The target is a Crp/Fnr family transcriptional regulator from Aquabacterium sp., or possibly just one domain of it.

Target sequence: MSHAAPQTLAAKAILHEPGEQGQVWRLMDGALRLDEVDASGDRRFAGLLLPGDLVGGEMLTLGVYAMRAQALVPVRLLPVQSTQGAPVSPEAALQSFVRMQQRTAALMSMRSGTAEERVSRLILLLAGHDDDRVVLPILKDMADITDLAMESVSRVMSKLKQAGALIERGRRHLFALRRSQLLASPSQFALMGS

The binder is a 122-residue nanobody, starting as: QVQLQESGGGLVQAGGSLRLSCAASGNIRSNNLMGWYRQAPGKEREFVAGILGNGLTLYADSVKGRFTISRDNAKNTVYLQMNSLKPEDTAVYYCAVFNFPLFFFFFLLPYWGQGTQVTVSS

Co-folded model of the target and the binder:
Amino acid sequence: MSHAAPQTLAAKAILHEPGEQGQVWRLMDGALRLDEVDASGDRRFAGLLLPGDLVGGEMLTLGVYAMRAQALVPVRLLPVQSTQGAPVSPEAALQSFVRMQQRTAALMSMRSGTAEERVSRLILLLAGHDDDRVVLPILKDMADITDLAMESVSRVMSKLKQAGALIERGRRHLFALRRSQLLASPSQFALMGS
Amino acid sequence: QVQLQESGGGLVQAGGSLRLSCAASGNIRSNNLMGWYRQAPGKEREFVAGILGNGLTLYADSVKGRFTISRDNAKNTVYLQMNSLKPEDTAVYYCAVFNFPLFFFFFLLPYWGQGTQVTVSS
Repeated sequence: MSHAAPQTLAAKAILHEPGEQGQVWRLMDGALRLDEVDASGDRRFAGLLLPGDLVGGEMLTLGVYAMRAQALVPVRLLPVQSTQGAPVSPEAALQSFVRMQQRTAALMSMRSGTAEERVSRLILLLAGHDDDRVVLPILKDMADITDLAMESVSRVMSKLKQAGALIERGRRHLFALRRSQLLASPSQFALMGS
Repeated sequence: QVQLQESGGGLVQAGGSLRLSCAASGNIRSNNLMGWYRQAPGKEREFVAGILGNGLTLYADSVKGRFTISRDNAKNTVYLQMNSLKPEDTAVYYCAVFNFPLFFFFFLLPYWGQGTQVTVSS
């Protein structure tokens, strides 16, 4: 029974810890955070995974998870057929390389500019190109990703809601996204252009 | 370039102990992993134990509680203390250095030692 269906994971759920071994997944929906864990058990935000990315991919080379992976929002995962230490297919390697370049650029932009620019870029990144809705992480997670104080993120979120760029559409942090109003924010010129 | 020098393998009775050493020379980046892998005849190479640049130690489930990895950062040397050895621990043990940020794990080739034989007799 090597066939598997997509699986879901609730927001905040931990998918894996350093030192565990397990499944490699492809992220189909949602977002995950990666954390470095040091010998004292202290955790530091270290990466963001978005749809199309491999999750736990270090199993393919290291044979062990080296980072903590935790859901930022509800996620849907598809198992990847791989053995410990086996090389990835050339197609998977190329896809991962392109996505890594895109992820690196996105993370750099999440951590530079004004608080409004950083938070807006994060919201747009999590929503994707074609989605007028977004599920957002808790404020602490957004602050970690953007390298901002939670108070700064909270103020930007309130401003975006007041301006109508985000409209709460139910439970579990689902928002309708008004991209034109998000892009019209005075701080957003570098994010999108028009 | 990184060069790896392994030592400490041998023949031991079940329940016995061995200590492996691996000295790494060359430029070792922070956030790397230094560790041990093993390959038994007819099997794929598997992870045994590792230590990250930040000091975190990692163990495969099959060796947890029996093996201890440690690192002397001044000498860039990693040690594997193997206690309560079992016949299924028989393998060639390879020292490895993954000299790269963990996020790039797909694209990096590790440096490998030549391997040292560990044989556990019943």

Numbering runs sequentially along each chain, with no antibody scheme. The target's site combines helical residues such as Thr61, Leu62, Phe97 and Met100, strand residues such as Leu34 and Val37, and loop residues such as Pro18 and Ala66. All structures and binding outcomes here are computed, and none comes from an experiment. Each trial makes its swaps in the working design, the best binder so far, and is compared with it.

## Leu58 and Phe107

What does L58I+F107W do? The binder's Leu58, in CDR2, rests on the target's Pro18 and Gly19, and Phe107, in CDR3, on its Ser96, Phe97 and Met100. Predicted binding is far weaker, with no reliable pose. Either surface may be particular about shape.

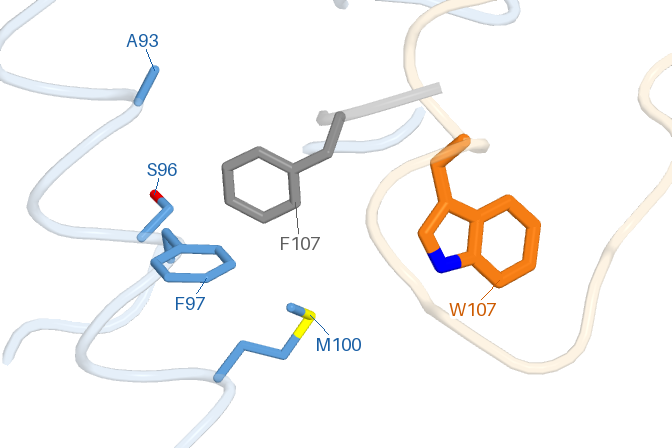
F107W, overlaid on the earlier pose near Ser96, Phe97 and Met100, with the old side chain gray, the new one orange and target residues blue. Throughout, dashed lines are the polar contacts of just the one model drawn; a bond that most other predictions lack is treated as absent in the text.

## Across CDR2 and CDR3

How about N54Y+L58F+L102E+F107L? Besides the two positions just tried, this changes Asn54, which hydrogen-bonds to the target's Val37 backbone, and Leu102, which touches its Ala66 and Met67. The calculation strongly disfavors the set and cannot place it confidently. Losing the hydrogen-bonding amide is one of several possible causes.

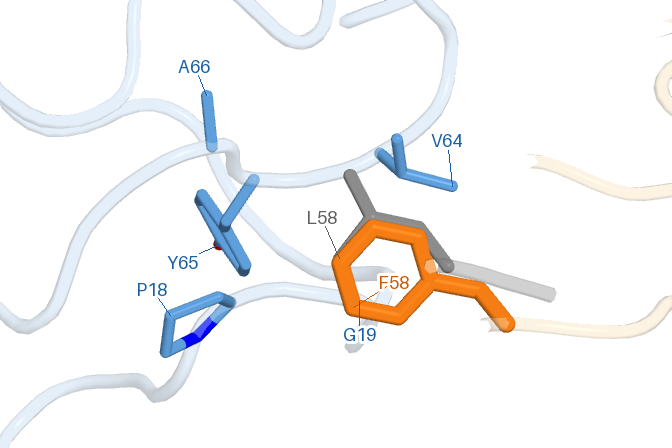
L58F beside the target's Pro18, Gly19 and Val64.

## Two smaller side chains

What follows from L56V+L102S? Leu56 covers the target's Pro18, Val37 and Asp38, while Leu102 meets its Ala66 and Met67. Predicted binding is weaker. Val56 reaches only the target's Asp38 and Ala39, Ser102 holds no contact, and Asn54 loses its hydrogen bond. Valine may be too short to seat CDR2.

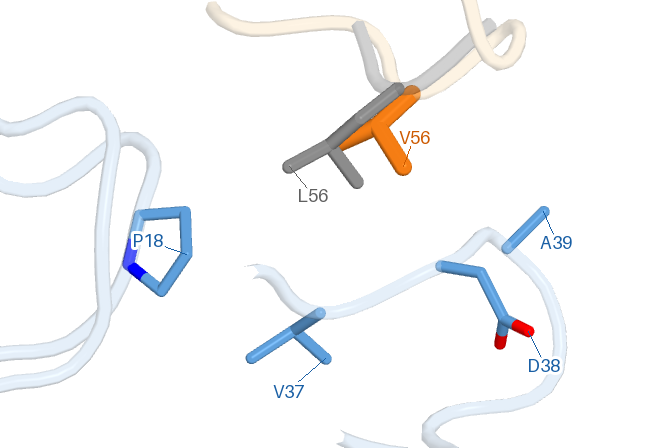
L56V with the target's Pro18, Val37, Asp38 and Ala39.

## Leu52 and Phe105

Is there room for L52W+F105Y? Leu52, in CDR2, grazes the target's Ala66. Phe105 lies on the target's Gly57 and makes a backbone hydrogen bond to its Thr61. The predicted effect is strongly negative, and no dependable pose emerges. Both swaps add bulk, so crowding is plausible.

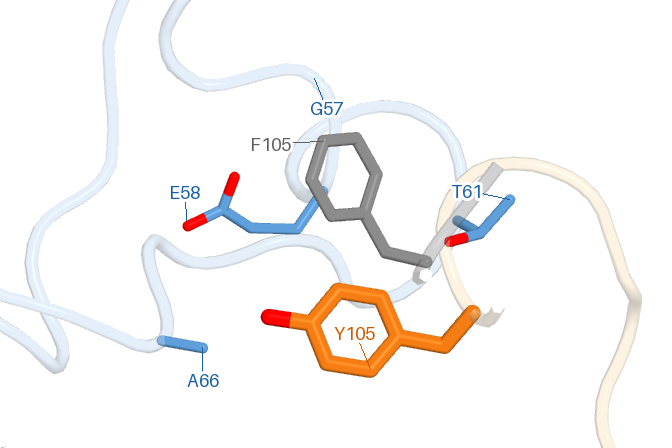
F105Y near the target's Gly57, Glu58, Thr61 and Ala66.

## Leu52 and Tyr59

What happens with L52V+Y59D? These CDR2 residues only brush the target, at Ala66 and Gly19 respectively. The calculation disfavors the pair. Asp59 still brushes Gly19, but Val52 loses touch, as does Leu56 with the target's Val37 and Leu102 with its Ala66. Lightly contacting residues may help position their neighbors.

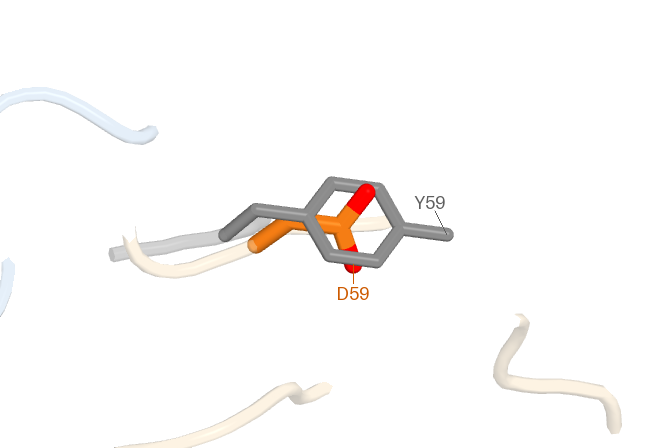
Y59D, with no target residue close enough to draw.

## Four hydrophobic positions

How does L56V+L102W+F105Y+F107M fare? The old side chains touch the target around Val37, Met67, Gly57 and Phe97, respectively. Predicted binding falls sharply. Without a trustworthy pose, the contacts cannot say which swap is responsible.

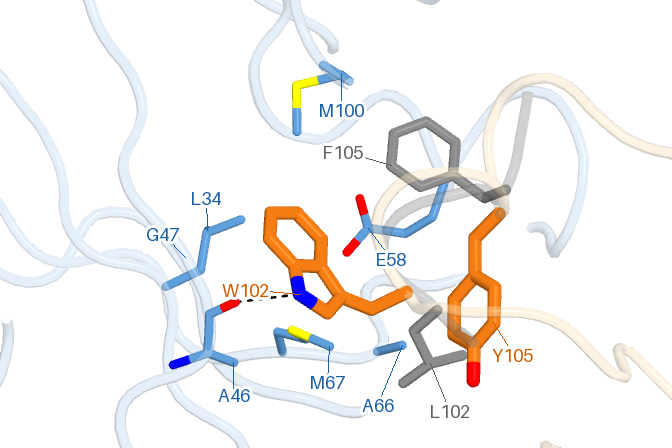
L102W and F105Y near the target's Leu34, Glu58, Ala66 and Met67.

## Trading rings and branches

What about N54F+L56I+F103L+F107Y? Asn54 and Leu56 meet the target's Val37 strand, Phe103 its Leu34, Met100 and Arg103, and Phe107 its Phe97 patch. This variant is heavily disfavored by the calculation, which finds no convincing pose. Phenylalanine cannot make Asn54's side-chain hydrogen bonds, though the other swaps may matter as much.

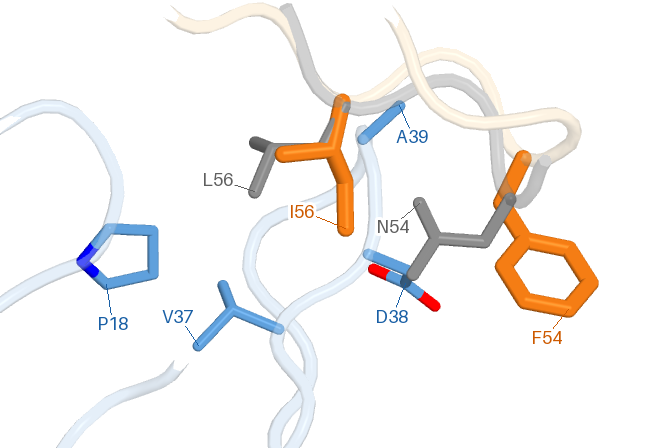
L56I and N54F, overlaid on the earlier pose by the target's Pro18, Val37 and Asp38.

## Arg29 and Thr57

Does R29S+T57P matter, when neither Arg29 in CDR1 nor Thr57 in CDR2 keeps a target contact? Predicted binding is stronger, and this becomes the working design. The new residues make no steady contact either. Elsewhere, Phe100 gains the target's Leu62 and Leu102 leaves its Ala66. Proline might stiffen CDR2, but the contacts offer no clear explanation.

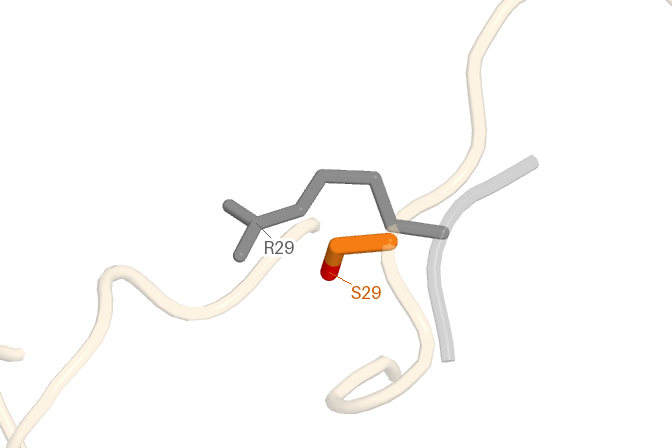
R29S, with no target residue near enough to show.

## Leu58 and Phe103

What comes of L58R+F103W? Leu58 sits on the target's Pro18 and Gly19, and Phe103 now lies against its Thr104 and Met108. The predicted effect is severely negative, leaving no credible pose. A charge on the nonpolar proline patch or an oversized ring could each be at fault.

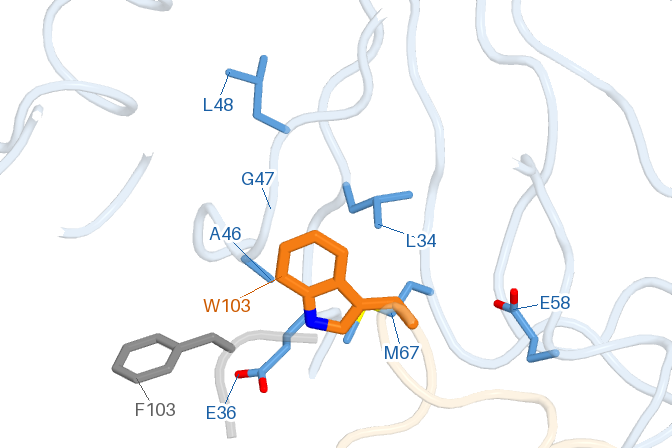
F103W, overlaid on the earlier pose near the target's Leu34, Ala46, Gly47 and Met67.

## Phe98 and Phe105

And F98V+F105K? Phe98, in CDR3, presses on the target's Leu62, while Phe105 currently has no stable partner. Predicted binding is much weaker and the pose is uncertain. Valine may leave Leu62 poorly covered, or lysine may be ill suited to this oily loop.

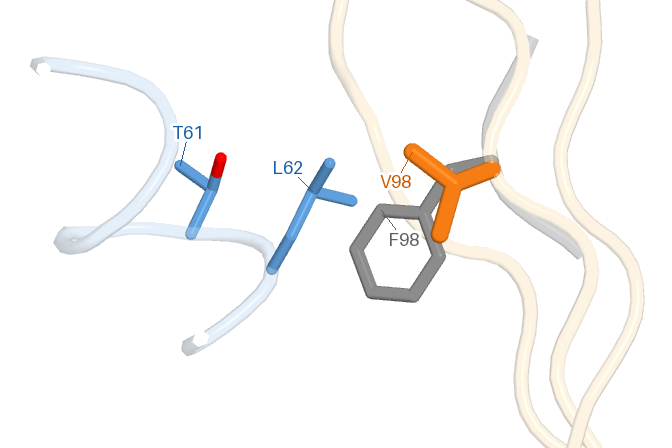
F98V, overlaid on the earlier pose beside the target's Thr61 and Leu62.

## Leu56 and Phe104

What does L56V+F104T change? Leu56 spans the target's Pro18 and Val37 through Ala39, and Phe104 skims its Met100. The predicted effect is negative. Val56 keeps only the target's Asp38, Asn54 loses that same contact, and Thr104 holds none. Valine again covers less surface, which suggests that leucine's reach matters.

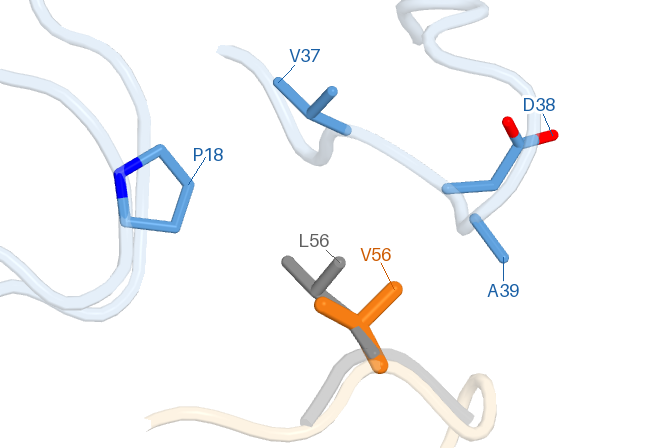
L56V against the target's Pro18, Val37, Asp38 and Ala39.

## Leu33 and Leu108

How does the design respond to L33T+L108P? Both leucines, in CDR1 and CDR3, contact the target's Leu62, and Leu108 also meets its Thr61. Predicted binding is about the same, so the working design stays. The new residues make only glancing contact, but the pose shifts. Leu52, Phe98 and Phe103 pick up the target's Ala66, Thr61 and Met100, perhaps compensating.

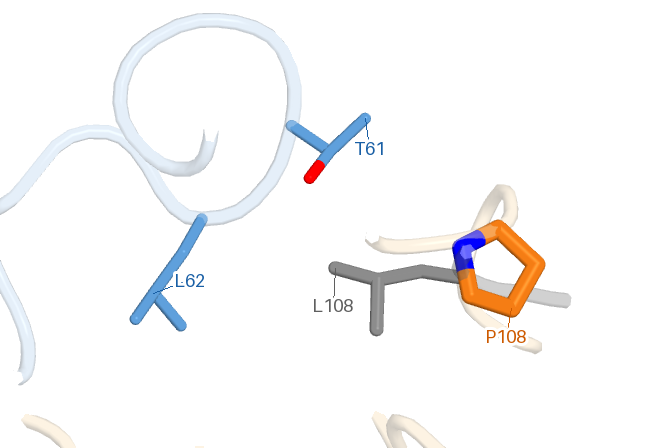
L108P next to the target's Thr61 and Leu62.

## A pair of tyrosines

What is the effect of N32Y+F100Y? Asn32, in CDR1, has no lasting contact, and Phe100, in CDR3, touches the target's Leu62. The calculation favors the pair, which is carried forward. Tyr32 settles on the target's Leu62 and Ala66, while Tyr100 loses steady contact. The new ring's nonpolar packing may help, although neither swap is tested alone.

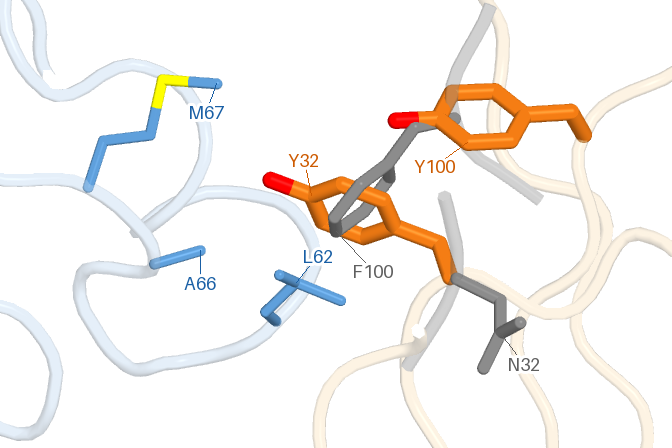
N32Y and F100Y near the target's Leu62, Ala66 and Met67.

## Leu33 and Leu56

What if two leucines become aromatic, in L33W+L56F? Leu33 meets the target's Leu62, and Leu56 its Pro18, Val37 and Asp38. Predicted binding weakens greatly. Trp33 adds the target's Val64, but Phe56 keeps only Val37. The pose moves, pulling Tyr32 and Leu108 off the target's Leu62, so the larger rings probably displace useful packing.

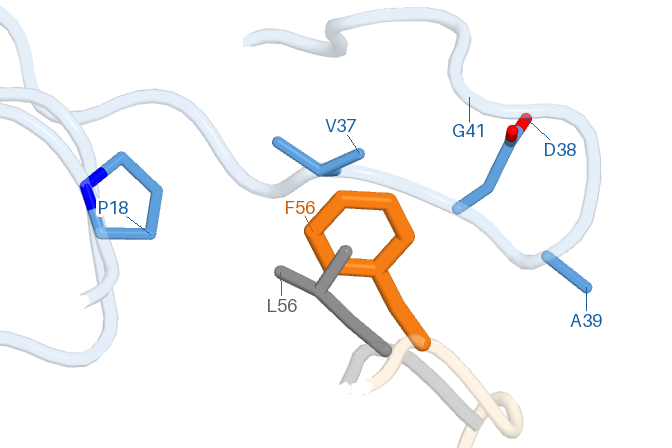
L56F near the target's Pro18, Val37 and Asp38.

## Asn99 and Leu108

Does N99Q+L108A make a difference? Asn99, in CDR3, has no steady partner, and Leu108 leans on the target's Leu62. The predicted effect is neutral, and the swaps are set aside. Gln99 also makes no steady contact, and Ala108 just grazes the target's Thr61. Position 108 appears not to need a large side chain.

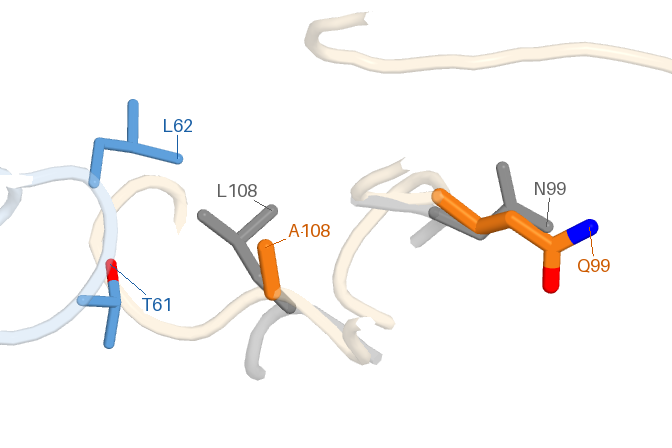
L108A and N99Q, with the target's Thr61 and Leu62.

## Rings and charges

Where does L33W+G55D+L56Y+F106R lead? Leu33 contacts the target's Leu62, Leu56 its Val37 patch and Gly55, faintly, its Ala39. Phe106 has no regular contact. The calculation strongly disfavors the combination and gives no reliable pose. Bulk at 33 and 56 may again interfere, as may the new charges.

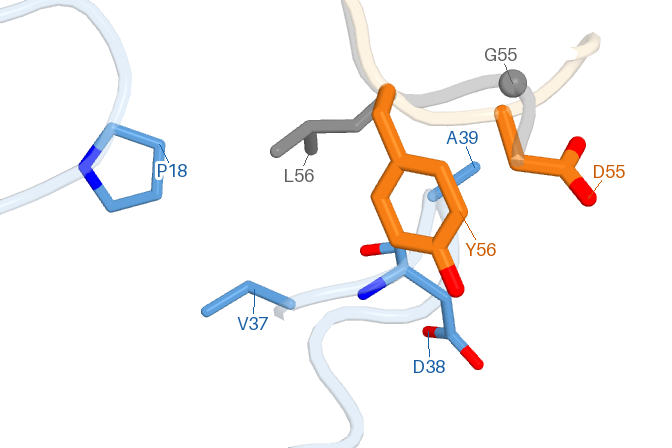
L56Y and G55D, overlaid on the earlier pose near the target's Val37, Asp38 and Ala39.

## Gly53 and three CDR3 positions

What about G53S+N99Q+L102A+L108A? Of the old residues, only Leu108 now holds a contact, with the target's Leu62. Predicted binding is stronger, making this the working design. Ala108 sits on the target's Thr61, which Phe98 also gains, and Phe103 reaches its Ala46 and Gly47. Tyr32 loses its contacts. Since N99Q+L108A alone is neutral, G53S or L102A seems to be needed, perhaps letting the loops settle differently.

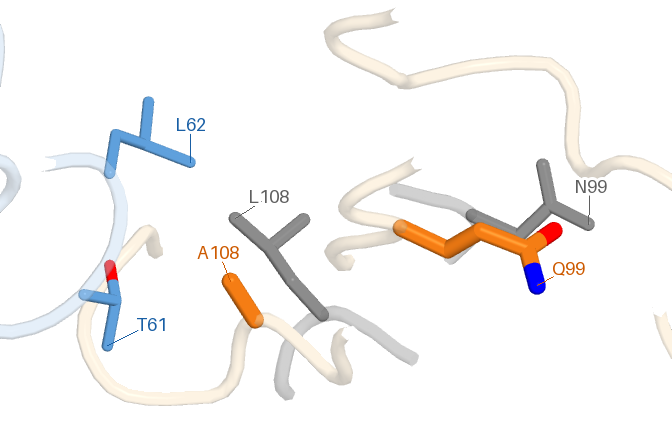
L108A and N99Q beside the target's Thr61 and Leu62.

## Leu52 and Pro101

How does L52F+P101E turn out? Leu52 now rests on the target's Ala66, and Pro101, in CDR3, has no steady contact. The predicted effect is strongly negative. Phe52 keeps Ala66, Glu101 finds no partner, and Phe106 gains the target's Gly57, but Phe98 and Ala108 both lose its Thr61. Removing proline may loosen CDR3, or the ring may crowd the interface.

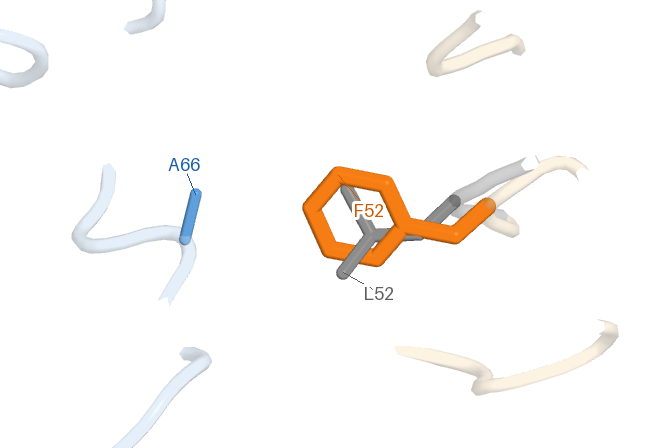
L52F beside the target's Ala66.

## What this target wants

The best design combines R29S+T57P, N32Y+F100Y and G53S+N99Q+L102A+L108A. Its predicted binding is far stronger than the starting design's, and its interface is modelled with confidence.

Final sequence: QVQLQESGGGLVQAGGSLRLSCAASGNISSNYLMGWYRQAPGKEREFVAGILSNGLPLYADSVKGRFTISRDNAKNTVYLQMNSLKPEDTAVYYCAVFQYPAFFFFFALPYWGQGTQVTVSS

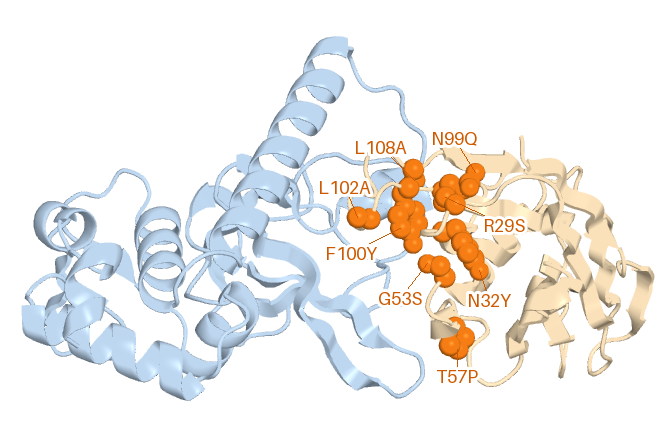
The final complex, with the target pale blue, the binder pale orange and the side chains that differ from the start as orange spheres.

The predictions favor a largely hydrophobic interface with a few hydrogen bonds to the target's backbone. The binder's Leu33, Phe98 and framework Tyr37 surround the target's Leu62, with Tyr37 also bonding to its backbone. Framework Phe47 covers the target's Val64.

In CDR3, the favored design keeps its run of phenylalanines. Phe103 lies on the target's Leu34, Ala46, Gly47, Met67 and Leu107, and Phe104 on its Met100. Phe105 sits among the target's Glu58, Leu62, Ala66 and Met67, with a backbone hydrogen bond to Thr61. Phe106 and Phe107 cover its helix from Ala93 to Met100. Alanine suffices at binder positions 102 and 108.

In CDR2, the predictions favor Asn54 for its hydrogen bond to the target's Val37, and leucines at 52, 56 and 58 for the surface around its Ala66, Val37 and Pro18.

Every variant that shrinks, enlarges or otherwise replaces these CDR2 residues or the run of phenylalanines is disfavored, as is every one that introduces a charged residue. Swaps always come in groups, so individual blame remains uncertain. The predicted gains come from leaving those anchors in place and adjusting the residues around them.